The target is Acb1, an anti-CBASS protein from Yersinia phage phiR1-RT. Its site combines strands bearing polar and aromatic side chains with surrounding loops and the C-terminal tail.

Target sequence: MLTFDEAAEGLYVAAKYSELTLDAIEMLQRELKVPNPVPREKIHSTICYSRVMVPYSVASGSFEVATSGHLEVWNHGSSPLLVLVLDSDYLRCRHQYARAIGATHDFQDYTPHITLSYNVGVLKYPKEKYPIRVVLDREYKEPLKLDWADDLK

The starting design is a 77-residue minibinder with three helices: SEDIDGMSEDEKADLLSRLMRRAERLFKELMALEDDEEIERALDQLRSRYERAVGNGADKLYIRELEEIIARLERAR

Here is the predicted structure of the unmutated complex.
């Protein structure tokens, strides 16, 4: 069924995590003394950021989606971002589900992650695989407002 | 992946002007909502777009526009 461009909306889908996972993320931020930590209520992972609306069905249930990840600093903007890149076949498969039903993705690769800070400054952090149990509480979806996304691009 | 290169100075100025007008329109639309939850959701979506742009090394003017929109919304709320 054609969902029309006339709605001028895309699709945003994010993973939201269990209270125990949020506790673990906060402990990680605290142990590393992460500057400007992302608040607990904003911790998430983007699954889908699509310029086209598709009939995405959110996952049913709560379950483990990763047991490890690693920290990276993404430093191509004005401030270095600290992210926990997740070793998650589940999130990759959910992203591919969205793509298979027609969702778009602006970049070649999908890197499932949790942003820990939008401005980490200069921080020493472990480079090794970081064991952490990540449990999905729910998927959250909402329309993506296309006027903000790209009528100039 | 490659960013936009080969733009003349006039083409860059035109792009920046269009980006600035877009930023002003979006800011006015969000502030007209008078709804803190809608503003927070817009910030969440813009931040998600920003971190993916940064993580993938997108065009610097595009990243700068996102930074300006986000900063402006953060100051206004």

Binder helix 2 makes most of the contacts, reaching from target Lys42 to Trp74 and Phe107, while helix 1 meets the tail at Trp148. All structures and effects on binding here are a prediction model's presumably reasonable guesses, and none has been measured.

## Mutant 1: E2V, G55F

Binder Glu2, in a loop, has no stable target contact, and Gly55, in helix 2, only grazes target Trp74. With both substitutions, predicted binding is essentially unchanged, so the starting design remains the current lead. Val2 finds no partner, while Phe55 rests against target Trp74 and Thr111. Extra contact alone does not guarantee a gain.

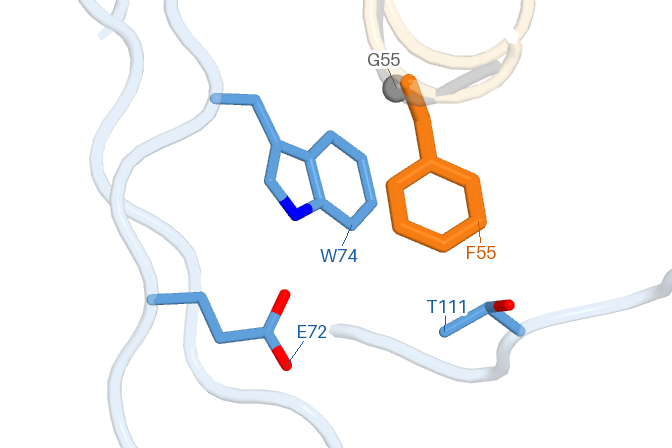
G55F beside target Glu72, Trp74 and Thr111, with the old residue gray, the new one orange and the target's residues blue. Here and below, any dashes link polar atoms that lie close in one sampled model; some don't hold up in repeat predictions, and the text doesn't count them.

## Mutant 2: R22F, A58M

Arg22, in binder helix 1, forms a salt bridge with target Asp150 and a hydrogen bond to the Trp148 backbone. Binder loop residue Ala58 brushes target Phe107. Predicted affinity decreases. Phe22 meets target Phe4, Lys145 and Leu146, Met58 meets Phe107, and the binder shifts, losing its hydrogen bonds to target Ser78. Either the missing polar anchor or the added bulk could be responsible.

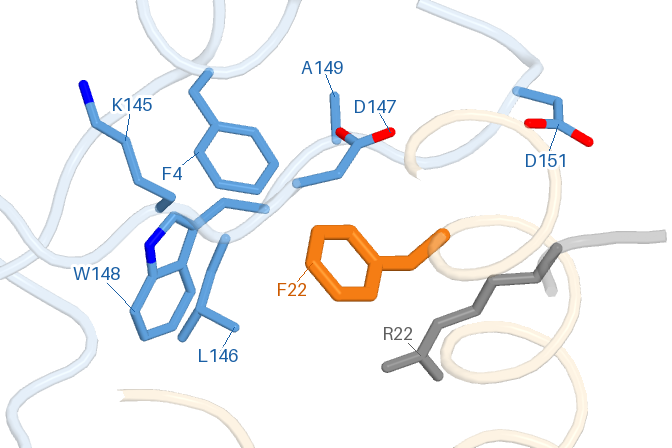
R22F among target Phe4, Lys145, Leu146 and Trp148.

## Mutant 3: L30A, G55K

Binder Leu30, in helix 1, lies against target Trp148, and Gly55 scarcely reaches Trp74. The modelled interface probably deteriorates. Ala30 still touches Trp148, though binder Leu26 no longer does, and Lys55 pairs with target Glu72 while lying along Trp74 and Thr111. Thinner hydrophobic cover on Trp148 may outweigh the new salt bridge.

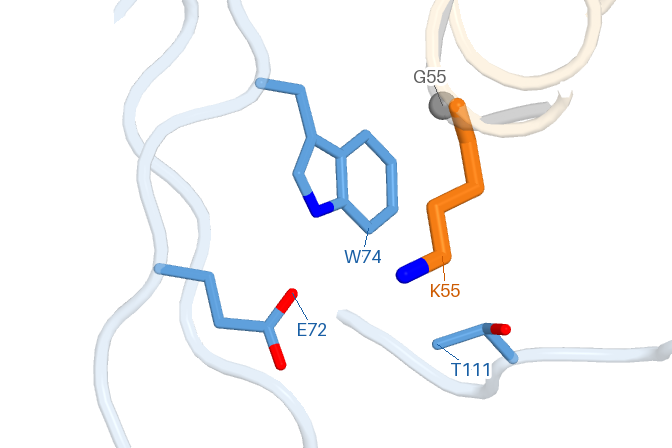
G55K with target Glu72, Trp74 and Thr111.

## Mutant 4: E51D, N56H

In binder helix 2, Glu51 hydrogen-bonds to target His113, Thr115 and Tyr118, and Asn56 contacts Phe107. Predicted binding is probably weaker. His56 keeps the Phe107 contact, but Asp51 loses the bond to His113. Aspartate is one methylene shorter than glutamate and may be unable to reach all its partners at once.

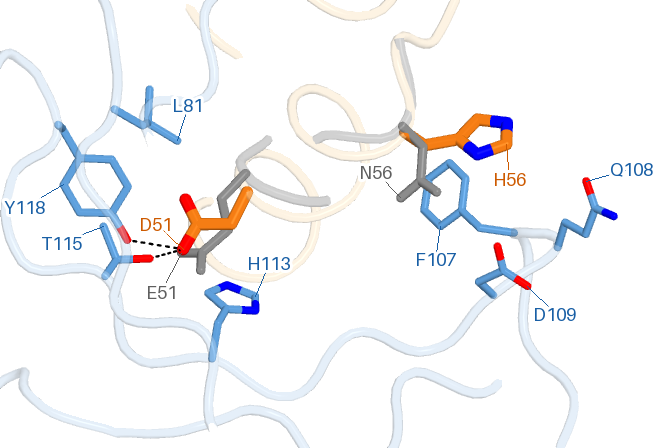
E51D and N56H with target Phe107, His113, Thr115 and Tyr118.

## Mutant 5: R52Q, G55F

Binder Arg52, in helix 2, leans on target Tyr49 and Phe107, while Gly55 offers Trp74 almost nothing. The pair is predicted to strengthen binding, and this mutant becomes the current lead. Gln52 retains both aromatic partners, Phe55 covers target Trp74 and Thr111, and binder Arg49 now reaches Asp106 and Phe107. Since G55F brings no gain alongside E2V, the smaller, neutral residue at 52 probably matters, alone or together with Phe55.

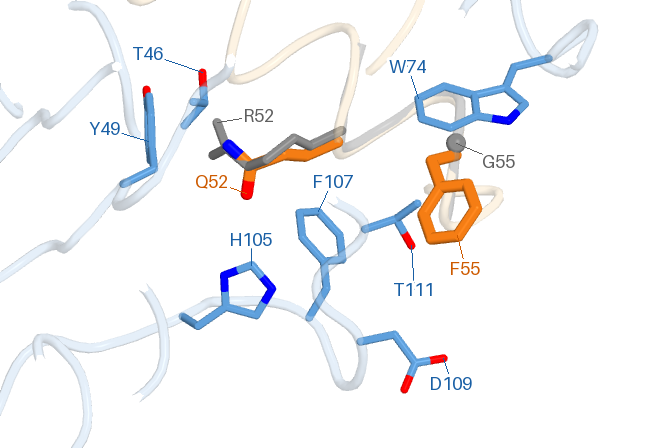
R52Q and G55F with target Tyr49, Trp74, Phe107 and Thr111.

## Mutant 6: L30F

In the current lead, binder Leu30 has no lasting contact with the target. With phenylalanine there, predicted affinity is lower. The ring reaches target Lys145 and Trp148, but binder Glu38 loses its salt bridge to Lys145, suggesting that the added bulk disturbs a useful charge pair.

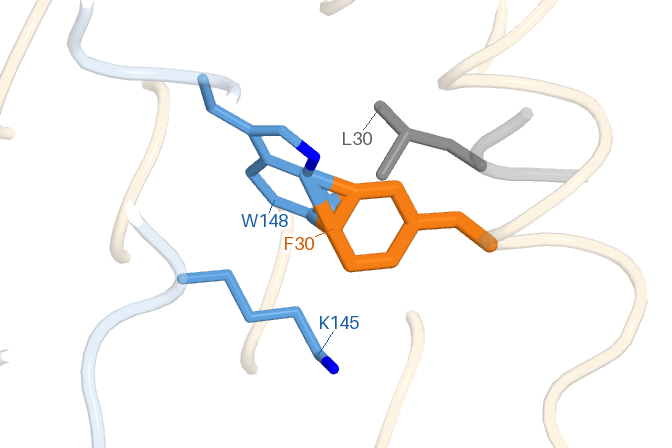
L30F next to target Lys145 and Trp148.

## Mutant 7: R47Y

Binder Arg47, in helix 2, touches target Tyr118 and sits near the positively charged Lys42. The modelled interface improves slightly, and the substitution is carried forward. Tyr47 preserves the Tyr118 contact with a neutral ring, which plausibly relieves repulsion from the lysine.

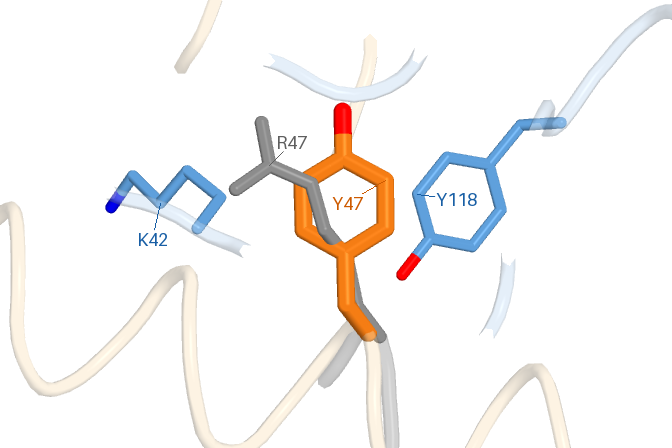
R47Y with target Lys42 and Tyr118.

## Mutant 8: L19I

Leu19, in binder helix 1, contacts Leu152 in the target's tail. Predicted affinity hardly moves, and leucine stays. Ile19 has no consistent partner, and several contacts with target Trp148 disappear, but binder Arg25 and Glu29 gain salt bridges to Asp147 and Lys145. These changes may cancel.

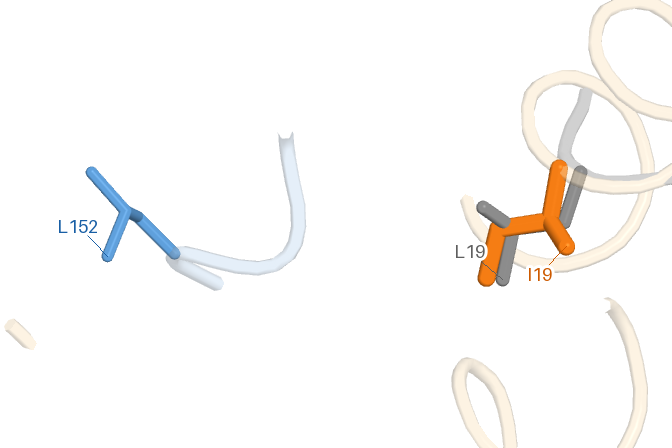
L19I near target Leu152.

## Mutant 9: Q45F

Binder Gln45, in helix 2, nestles against target Tyr12, Leu144 and Trp148 and hydrogen-bonds to Glu142 and the backbone of Pro143 and Lys145. Predicted binding is about the same, so the current lead stands. Phe45 gives up those hydrogen bonds but contacts Tyr12, Glu142, Leu144 and Trp148. Its broad nonpolar surface may compensate.

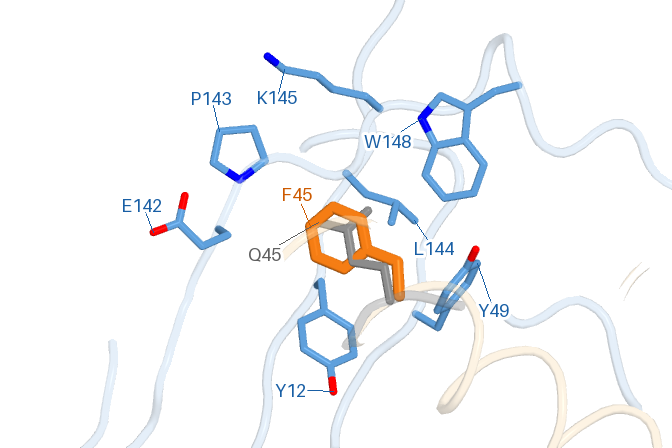
Q45F among target Tyr12, Glu142, Leu144 and Trp148.

## Mutant 10: E2V, L30V, E40D

Binder Glu2 still lacks a partner, Leu30 now touches target Trp148, and Glu40, in helix 2, pairs with target Lys42. Predicted affinity increases, and all three substitutions enter the current lead. Val2 makes no stable contact, Asp40 keeps the salt bridge, and Val30 switches to target Leu146, joined by binder Leu26. Binder Arg18 also gains a hold on target Leu152. A better fit between helix 1 and the tail is plausible, though no substitution can be credited individually.

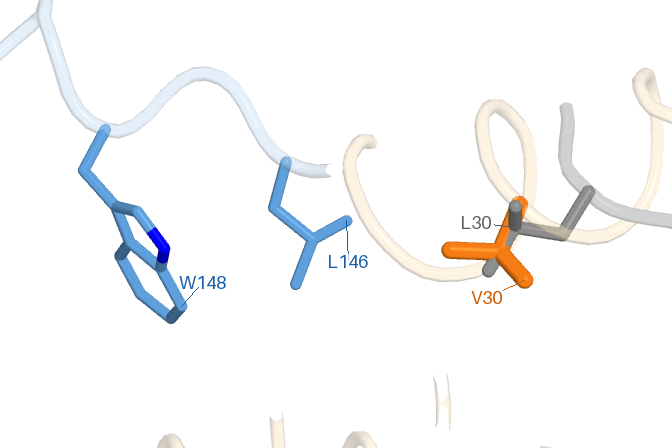
L30V with target Leu146 and Trp148.

## Mutant 11: R18W

Arg18, in binder helix 1, lies against target Leu152 and hydrogen-bonds to its backbone. The substitution leaves predicted affinity level and is not kept. Trp18 contacts target Asp151 and Leu152, apparently an even trade of hydrogen bonding for surface contact.

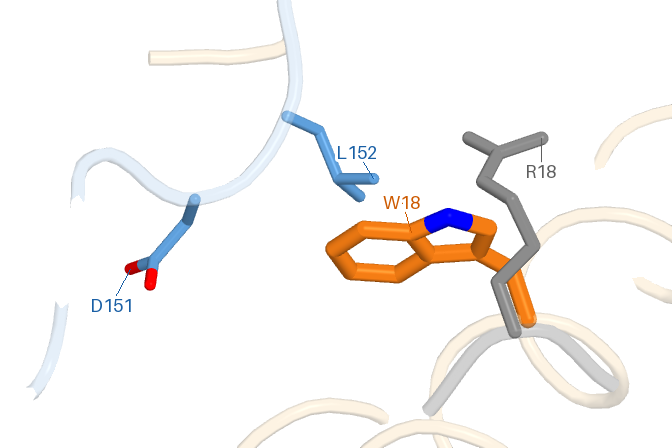
R18W beside target Asp151 and Leu152.

## Mutant 12: E38D, Y47R

In binder helix 2, Glu38 forms a salt bridge with target Lys145, and Tyr47 rests on Tyr118. Together these substitutions are predicted to weaken binding. Arg47 still touches Tyr118, but the shorter Asp38 loses Lys145. Both may contribute, since mutant 6 also loses this bridge and mutant 7 slightly favors tyrosine at 47.

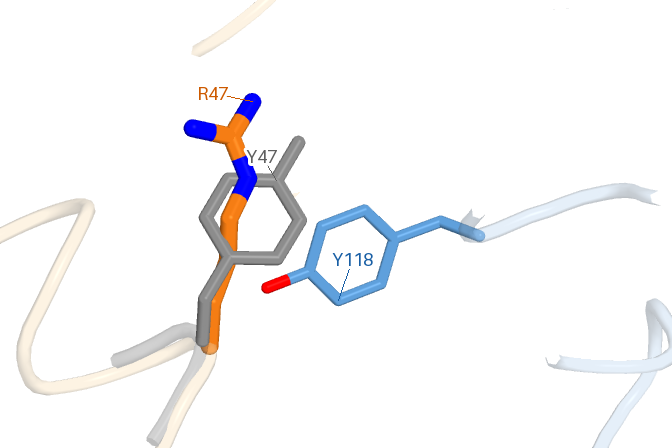
Y47R against target Tyr118.

## Mutant 13: Q45L, Q52V, A53M

Binder Gln45 holds its hydrogen bonds to target Glu142, Pro143 and Lys145, while Gln52 and Ala53, further along helix 2, touch Phe107. The modelled interface deteriorates sharply. Leu45 still meets target Tyr12 and Leu144 but cannot make those bonds, Val52 stays on Phe107, and Met53 only skims Phe107 and Trp148. Binder Glu38 loses its salt bridge too. Because phenylalanine is tolerated at 45, lost hydrogen bonds seem an incomplete explanation. Valine's low helix propensity or crowding at 53 may add to the cost.

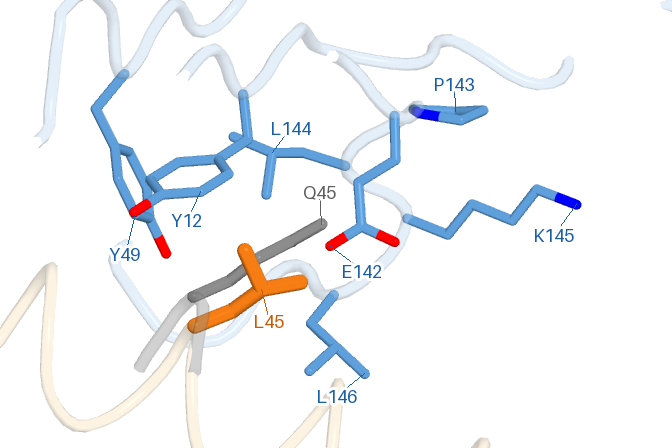
Q45L among target Tyr12, Glu142, Leu144 and Lys145.

## Mutant 14: R22K, E51H

Binder Arg22 now lies against target Leu152, and Glu51 remains bonded to His113, Thr115 and Tyr118. Predicted binding is far weaker. The binder can no longer be placed reliably, so there are no new contacts to interpret. Histidine probably cannot replace the carboxylate's hydrogen bonds, in keeping with mutant 4, although the milder R22K may contribute.

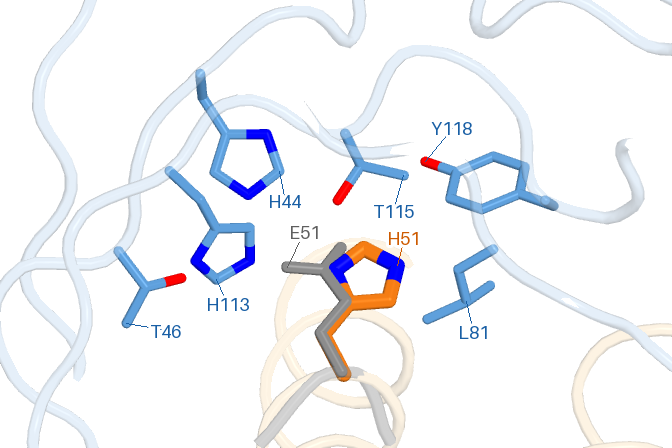
E51H with target His44, His113, Thr115 and Tyr118.

## What the target wants

The best design overall is mutant 10, which carries E2V, L30V, E40D, R47Y, R52Q and G55F and has far higher predicted affinity than the start.

Final sequence: SVDIDGMSEDEKADLLSRLMRRAERLFKEVMALEDDEEIDRALDQLYSRYEQAVFNGADKLYIRELEEIIARLERAR

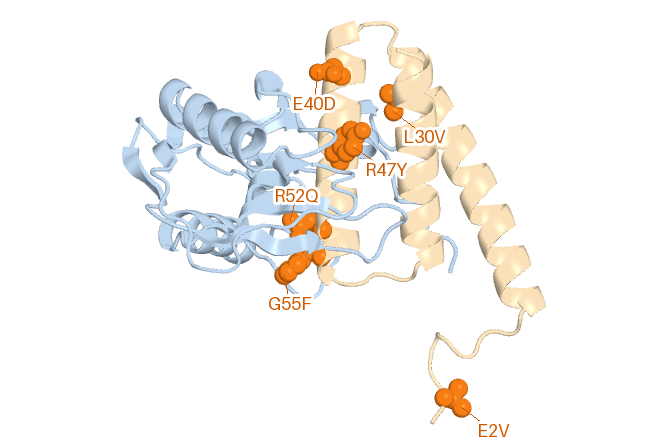
The final complex, with the target pale blue, the binder pale orange and side chains that differ from the start as orange spheres.

The predictions favor an interface carried by binder helix 2, with a glutamate at 51 long enough to reach target His113, Thr115 and Tyr118. Acidic residues suit the target's lysines: glutamate at 38 for Lys145, and aspartates at 40 and 44 for Lys42. Nearby, tyrosine at 47 is slightly preferred to arginine. Position 45 accepts glutamine or phenylalanine, and glutamine at 52, against target Phe107, is favored in combination with phenylalanine at 55, against Trp74.

On binder helix 1, the predictions favor medium-sized aliphatic residues, Leu26 and Val30, against the target's tail, while positions 18 and 19 tolerate the substitutions tried. They argue against phenylalanine at 30. Less certainly, because these changes come with others, they discourage shortening Glu38, replacing Glu51 or Arg22, and making positions 45, 52 and 53 hydrophobic together.